# Nanobody design against a LysM domain protein

The target was a LysM peptidoglycan-binding domain-containing protein from a Tissierellia bacterium.

Target sequence: MKKKRYRITNKIRFYTFLTLTLIIGGIFTSTLLSTARAYSDPVDIPYEEVIVAEGDTLWYIAVEFTPQSYDVREMIYNIRQLNHLETVSIYPGDKIKVPIIDGKK

Starting nanobody, numbered sequentially along the chain: QVQLVESGGGLVQAEGSLRLSCLVSGDITRVYAMGWYRQAPGKQREFVARIRRNGNEQYADSVRGRFTISKDNSKKTLYLQMGSLQPEDTAVYYCRLGSPNFYWGQGTQVTVSS

Predicted structure:
């Protein structure tokens, strides 16, 4: 004898729960993808490429591109992260990415 | 407070020349890098040329040899001399400083007809 599990006499409750779960999951997935894309895709972070000249230091470059309201040390940190610089050594001819800090909207 | 006023745009025939000017309010031209950017309709704004505080000049590959950037600190003016212009150079050209709270002004339209 094949017994049906329990009779879902409340199909509306079951479908409502399932629908809400899919909607919540969809919203969460979409938000997560948007966030992950922003962190994993640097094209959303505006930057300029600067060619290192003779006598440049990371400090002089950072000062030239850092808004007054922004900490130059933070800019140096951001430059190092964007360019994967484990040290502060840069050499003439290097191309470095400098974040554009355009102030707040 | 810093203001940038671009001028010198217009309509020009292919292979023609134009000179863009950017008047900078305040005496900050010796402190920051200065540059030109452009934006064609439906495209992202792109780098054109930069002059560093130490005088070093940098150009996008698409304009190297045709455009020359210069500045006059006494007039607080940045220039872009554009030569051998092609229809692909058609865009709104923007002046920029590497200064805080810098924003893109209205720009100056450059149109190159074939």
């Amino acid at each position: 004898m094949k017994k049906k599990r329990y009779r879902i006499t409340n199909k509306i409750r079951f479908y409502t729960f399932l629908t809400l779960t899919l909607i919540i999951g969809g919203i969460f997935t979409s938000t997560l993808l948007s966030t992950a894309r922003a962190y994993s895709d640097p094209v959303d972070i505006p930057y300029e490429e600067v060619i290192v000249a003779e006598g440049d230091t990371l400090w002089y470059i950072a000062v030239e591109f850092t808004p007054q309201s922004y900490d130059v040390r933070e800019m140096i940190y951001n430059i190092r992260q964007l360019n994967h610089l484990e040290t502060v050594s840069i050499y003439p001819g290097d191309k470095i990415k400098v974040p554009i800090i355009d102030g707040k909207k | 407070q810093v203001q940038l006023v671009e001028s010198g745009g217009g309509l020009v025939q292919a292979e023609g020349s134009l000179r863009l000017s950017c008047l900078v309010s305040g005496d900050i031209t010796r402190v920051y890098a200065m540059g030109w950017y452009r934006q064609a309709p439906g495209k992202q704004r792109e780098f054109v040329a930069r002059i560093r505080r130490n005088g070093n000049e940098q150009y996008a590959d698409s304009v190297r040899g045709r455009f020359t950037i210069s500045k006059d600190n006494s007039k607080k003016t940045l220039y872009l001399q554009m030569g051998s212009l092609q229809p692909e150079d058609t865009a709104v050209y923007y002046c920029r400083l590497g200064s805080p709270n810098f924003y893109w002004g209205q720009g100056t339209q450059v149109t190159v007809s074939s």

All structures and binding effects described here were computed, and none was measured.

## 1. R52K

The CDR2 swap R52K gave a design predicted to bind much more weakly than the starting nanobody. R52 had formed salt bridges with the target's D56 and E64, whereas the lysine variant could not be placed reliably. Lysine kept the positive charge, so the loss suggested a need for arginine's longer reach or its broad guanidinium group, which can span neighbouring carboxylates. The starting design remained the running best.

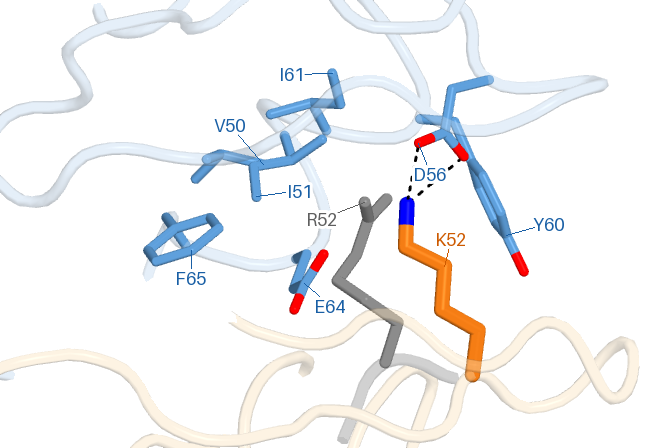
R52K with the old side chain in gray, the new one in orange, and target residues including D56, E64 and F65 in blue. These views use one predicted model apiece and draw its polar contacts as dashes; the description keeps to bonds found in a majority of the models.

## 2. V31I, Q58E, N101Y and F102S

Combining V31I in CDR1, Q58E in CDR2, and N101Y and F102S in CDR3 left predicted binding about the same. Like glutamine, E58 lay against the target's I51 and hydrogen-bonded to its backbone. Binder position 31 still only grazed the target, and position 102 made no lasting contact. Y101 gained packing against target D102, and the binder's T29 and R53 added polar contacts, but these brought no net benefit. The swaps were not kept.

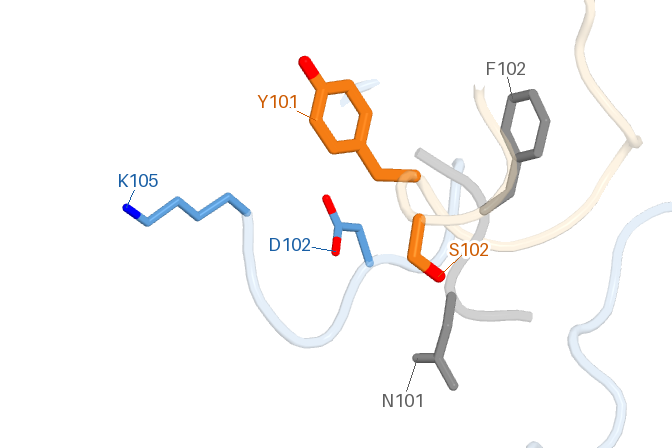
N101Y and F102S near target D102 and K105, with the old binder laid onto the new pose.

## 3. G98W

With G98W in CDR3, the nanobody was predicted to bind about as tightly as before. Glycine had only brushed the target's E64 and F65. Tryptophan packed against target E48 and F65 and hydrogen-bonded to E48, while the binder shifted position. Accommodating the large ring may have offset the added contact, and the running best was unchanged.

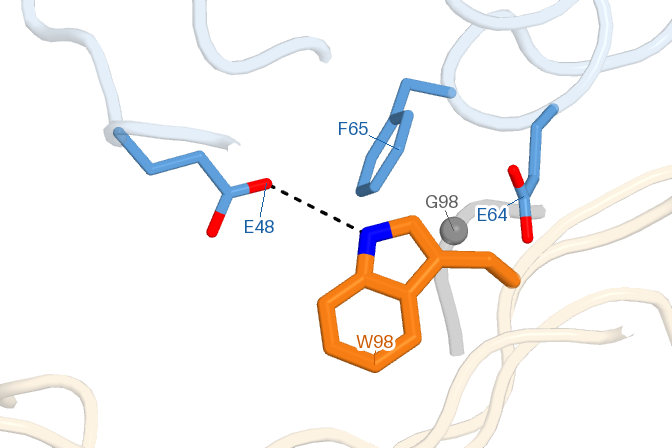
G98W beside target E48, E64 and F65.

## 4. Y32D

The CDR1 swap Y32D weakened predicted binding sharply and was dropped. Tyrosine had rested against the target's E64, and no dependable complex emerged with aspartate. A likely reason was that the swap removed a broad packing surface while bringing a negative charge close to an acidic target residue.

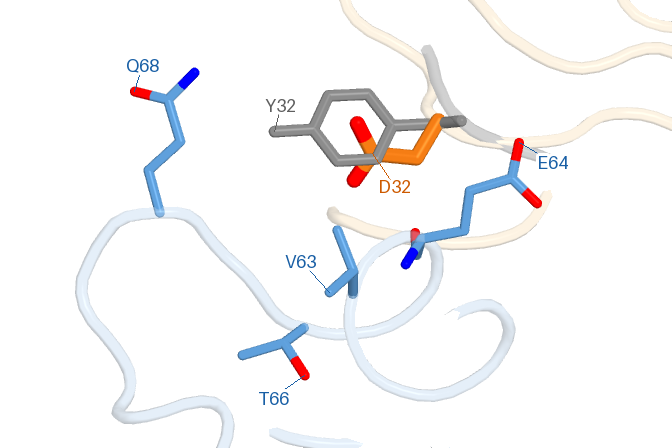
Y32D with target V63, E64, T66 and Q68.

## 5. N56Q

Predicted binding hardly changed with N56Q in CDR2. Asparagine had packed against the target's A53, while the longer glutamine instead hydrogen-bonded to the backbone of target I51. The exchange appeared roughly even, despite new hydrogen bonds from the binder's T29 and Q58, and the starting design stayed in place.

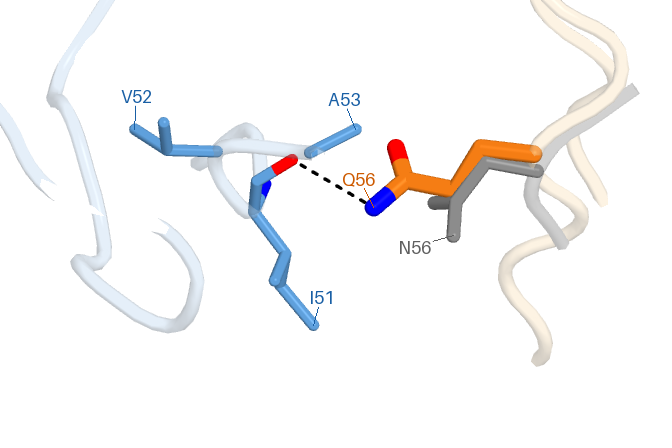
N56Q alongside target I51, V52 and A53.

## 6. G98I

The design carrying G98I in CDR3 was predicted to bind more tightly and became the running best. Isoleucine packed against F65 on the target's helix, which glycine had scarcely reached. The pose shifted, and the binder's framework residue D61 gained a salt bridge with target K95. Tryptophan had also reached F65 without helping, so a medium-sized aliphatic side chain seemed the better fit.

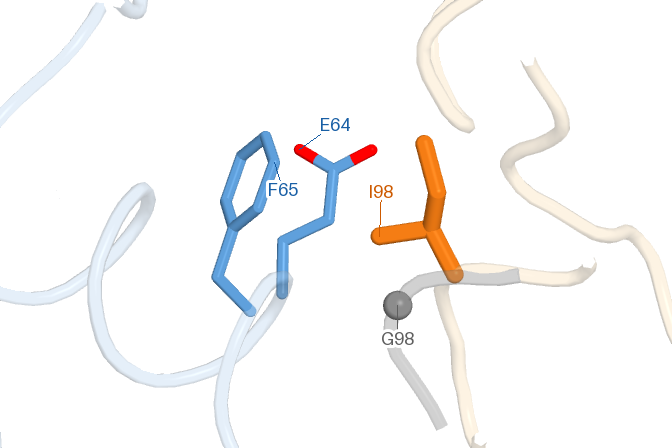
G98I next to target E64 and F65.

## 7. R53K and S99T

Adding R53K in CDR2 and S99T in CDR3 produced a design predicted to bind far more weakly, and neither swap was retained. Both original residues had packed against the target's E64, and R53 had also hydrogen-bonded to it through its own backbone. The variant had no trustworthy pose. These conservative swaps may have disturbed a close fit around E64, though their effects could not be separated.

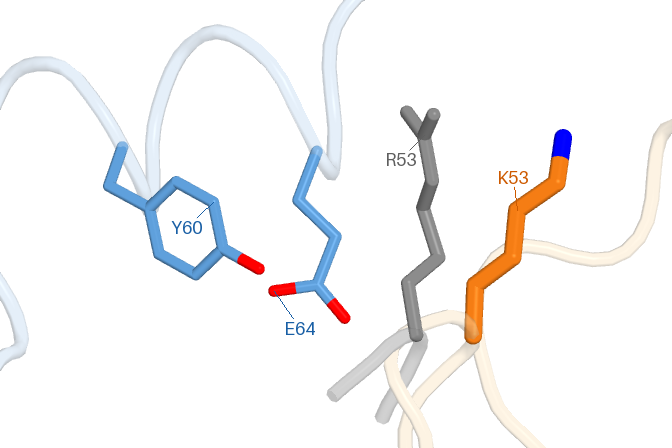
R53K near target Y60 and E64.

## 8. A33P and F102S

Together, A33P in CDR1 and F102S in CDR3 tightened predicted binding, and both joined G98I in the running best. Proline packed against the target's E64, which alanine had only skimmed in this pose. Serine hydrogen-bonded to target D102, where phenylalanine had merely packed, and the binder's P100 gained a backbone hydrogen bond with target Q68. Proline may have stiffened its loop, and a hydroxyl plausibly suited the carboxylate better than a phenyl ring, but neither swap was tested alone.

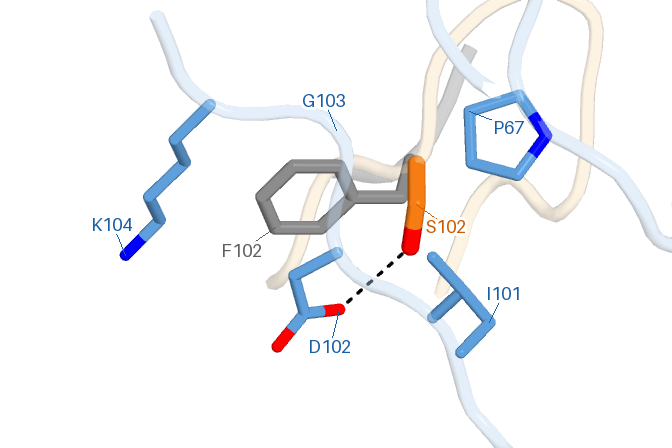
F102S among target P67, I101, D102, G103 and K104.

## 9. R52M

After the CDR2 swap R52M, the nanobody was predicted to bind much more weakly, so arginine stayed. R52 had paired with the target's D56 and E64 while packing against E64 and F65. Methionine offered a long, flexible chain with no charge, and no reliable complex was found. Taken with the lysine result, this suggested that neither charge nor hydrophobic length was sufficient by itself.

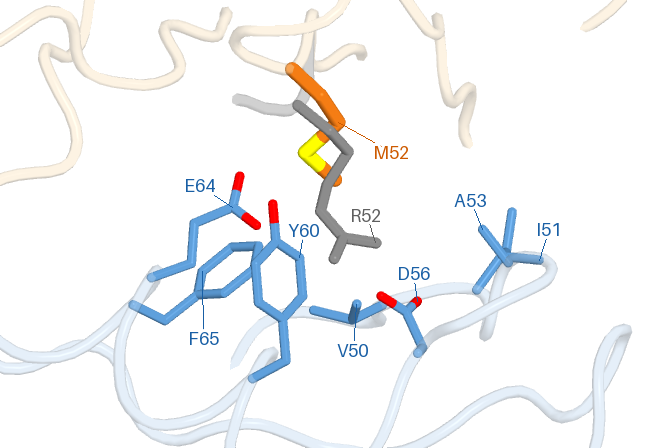
R52M laid onto the earlier design's pose, with target residues including D56, E64 and F65.

## 10. Q58W and N101S

Far weaker binding was predicted for Q58W in CDR2 combined with N101S in CDR3, and the pair was discarded. Q58 had packed against I51 on a target strand and hydrogen-bonded to its backbone, while N101 had only glancing contact with target P67 and Q68. The variant's placement was uncertain. Replacing a slender polar side chain with a bulky ring at position 58 was the more plausible cause, though it was not isolated.

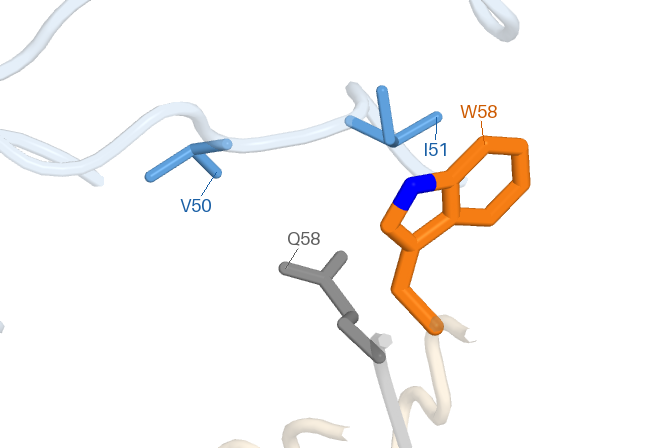
Q58W beside target V50 and I51.

## 11. P33A, S99G, N101G and S102D

A design with P33A in CDR1 and S99G, N101G and S102D in CDR3 was predicted to bind much more weakly and was set aside. Previously, P33 had packed against target E64, S99 had hydrogen-bonded to that residue's backbone, and S102 had hydrogen-bonded to target D102. No convincing pose remained. The glycines might have loosened CDR3, and the new aspartate might have repelled the target's D102, but no single swap could be blamed.

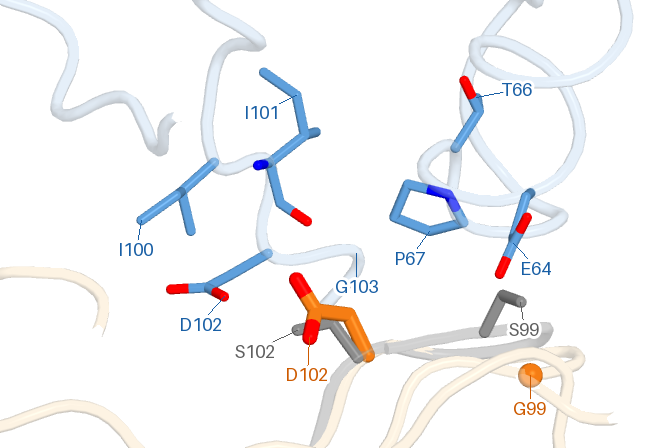
S102D and S99G laid onto the earlier design's pose, with target residues including E64, P67 and D102.

## 12. R52D and N101V

Pairing R52D in CDR2 with N101V in CDR3 greatly weakened predicted binding, leaving the running best unchanged. The variant could not be positioned with confidence. N101 had made little contact, whereas aspartate put a negative charge where R52 had engaged the target's acidic D56 and E64. Loss of arginine was the likely explanation, consistent with the lysine and methionine designs, although valine could have contributed.

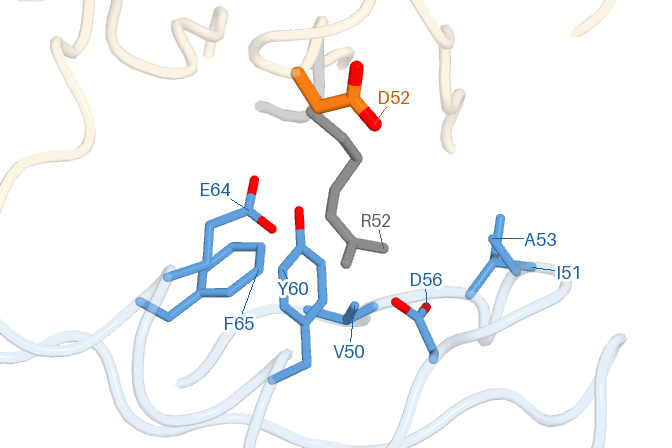
R52D laid onto the earlier design's pose, with target residues including D56, Y60 and E64.

## 13. N54D and N101Y

With N54D in CDR2 and N101Y in CDR3, the design was predicted to bind more tightly, and both swaps were carried forward. Position 54 only grazed the target's Y60 before and after. Tyrosine packed against target Q68, which asparagine had hardly reached, and the binder's S102 gained a hydrogen bond to the backbone of target I101. The contacts pointed toward the aromatic ring, but N101Y was never tested alone and had been part of the neutral combination in design 2.

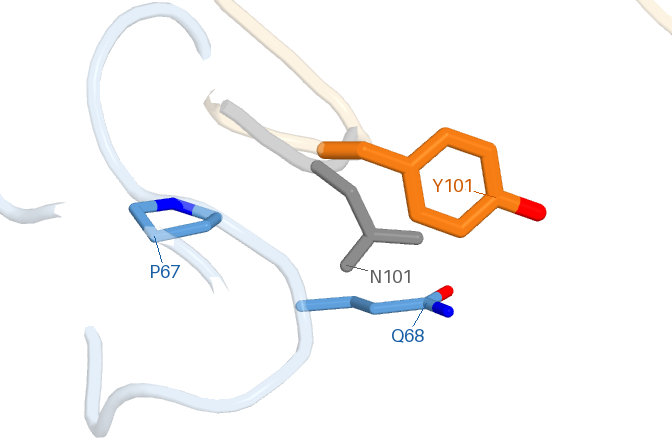
N101Y with target P67 and Q68.

## 14. R50I and Y101R

The swaps R50I in CDR2 and Y101R in CDR3 gave a nanobody predicted to bind far more weakly, and neither was kept. R50 had formed a salt bridge with the target's E48, hydrogen-bonded to its E49 backbone, and packed against its V50 and F65. The variant adopted a different pose, with I50 against target P46, although R101 still packed against target Q68. Isoleucine's short, nonpolar side chain could not reproduce arginine's polar contacts, which probably had helped orient the binder.

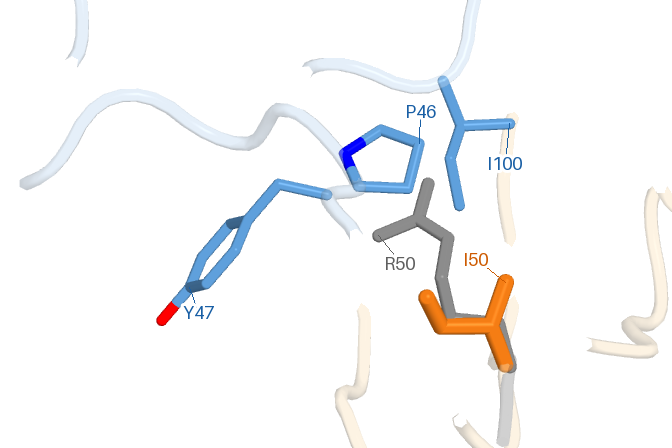
R50I near target P46, Y47 and I100, with the old binder laid onto the new pose.

## 15. S102L

On its own, S102L in CDR3 made predicted binding much weaker, so serine was retained. S102 had nestled against the target's P67 and D102 and hydrogen-bonded with the target backbone at I101 and G103. Leucine packed against target I100 instead. Nearby, the binder's S99 and P100 lost hydrogen bonds, and Y101 moved from target Q68 to G103. The larger, nonpolar side chain appeared to displace much of the loop.

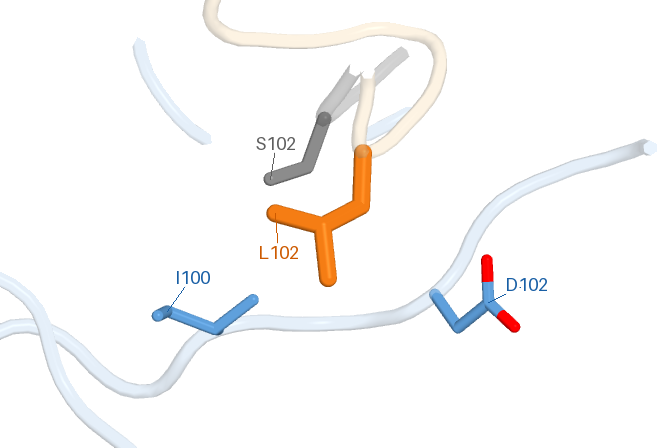
S102L near target I100 and D102, with the old binder laid onto the new pose.

## 16. V31I, N56I, E57I and P100E

The combination of V31I in CDR1, N56I and E57I in CDR2, and P100E in CDR3 was predicted to bind more tightly and became the running best. The isoleucines, like the residues they replaced, made little or no target contact. E100 kept proline's backbone hydrogen bond with target Q68 and added backbone bonding to target S69. The binder's S99 switched its hydrogen bonding from target E64 to Q68, and I98 gained packing against target P67, while Y101 and S102 gave up some contacts.

Replacing proline freed a backbone NH and may have let CDR3 pair more closely with the target loop, though the contribution of each swap remained unresolved.

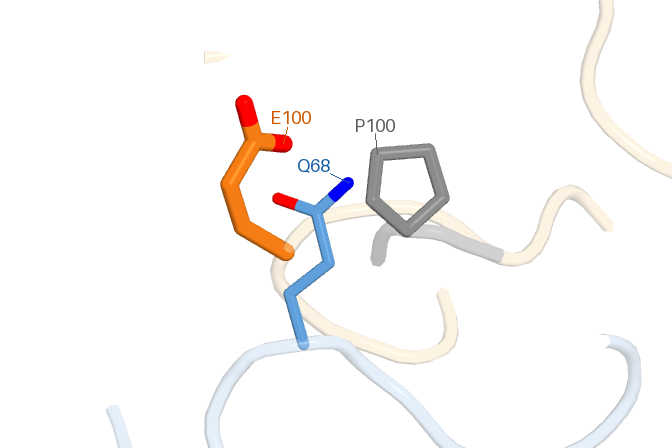
P100E beside target Q68, with the old binder laid onto the new pose.

## 17. R50N, Y59K, I98V and Y101W

Much weaker binding was predicted when R50N and Y59K in CDR2 accompanied I98V and Y101W in CDR3, and the running best stood. N50 scarcely reached the target's E48 and F65, losing arginine's salt bridge, and K59 lost a marginal contact with target I51. The shorter V98 still packed against target P67 but no longer against F65. W101 preserved tyrosine's packing but lacked its hydrogen bond to the backbone of target K104. Any of these losses could have mattered.

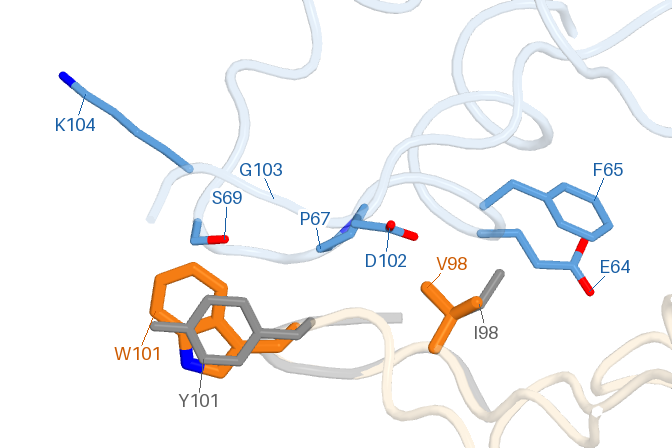
Y101W and I98V with target residues including F65, P67, S69 and K104.

## The final design and what the target favored

Design 16 was the overall best, predicted to bind far more tightly than the start, with a confidently modelled interface. It carried V31I, A33P, N54D, N56I, E57I, G98I, P100E, N101Y and F102S.

Final sequence: QVQLVESGGGLVQAEGSLRLSCLVSGDITRIYPMGWYRQAPGKQREFVARIRRDGIIQYADSVRGRFTISKDNSKKTLYLQMGSLQPEDTAVYYCRLISEYSYWGQGTQVTVSS

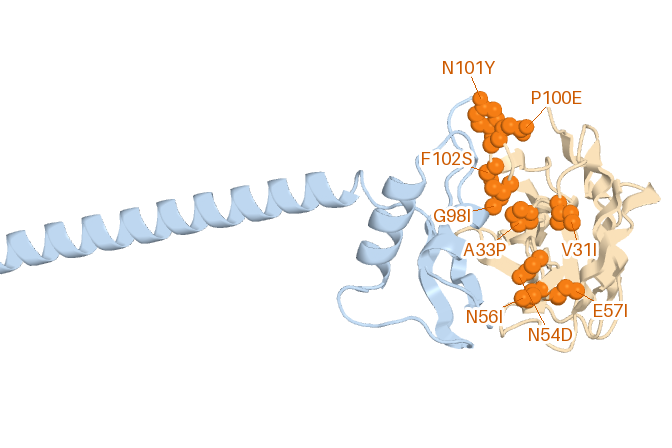
The whole final complex, with the target in pale blue, the binder in pale orange, and side chains that differ from the start as orange spheres.

The predictions favored CDR2 arginines facing the target's acidic residues. The clearest case was R52, which bridged target D56 and E64 and could not be replaced even by lysine. R50 against target E48, R53 against target E64, and a slender polar residue at position 58 beside target I51 also appeared important, although that evidence came from combined swaps. In CDR1, tyrosine was strongly preferred to aspartate at position 32, and P33 supplied packing against target E64.

In CDR3, the predictions favored isoleucine at 98 against target F65, a backbone at 99 and 100 able to pair with target Q68 and S69, and a small polar serine at 102 beside target D102. Tyrosine at 101 offered both packing and hydrogen bonding, though its benefit, like that of E100, was seen only in combination.

The changes to avoid, by these predictions, were removing the CDR2 arginines, putting aspartate at 32 or leucine at 102, and probably adding bulk at 58 or glycines within CDR3. Extra contacts alone did not ensure tighter predicted binding: side chains also needed a size and chemistry that suited their part of the target.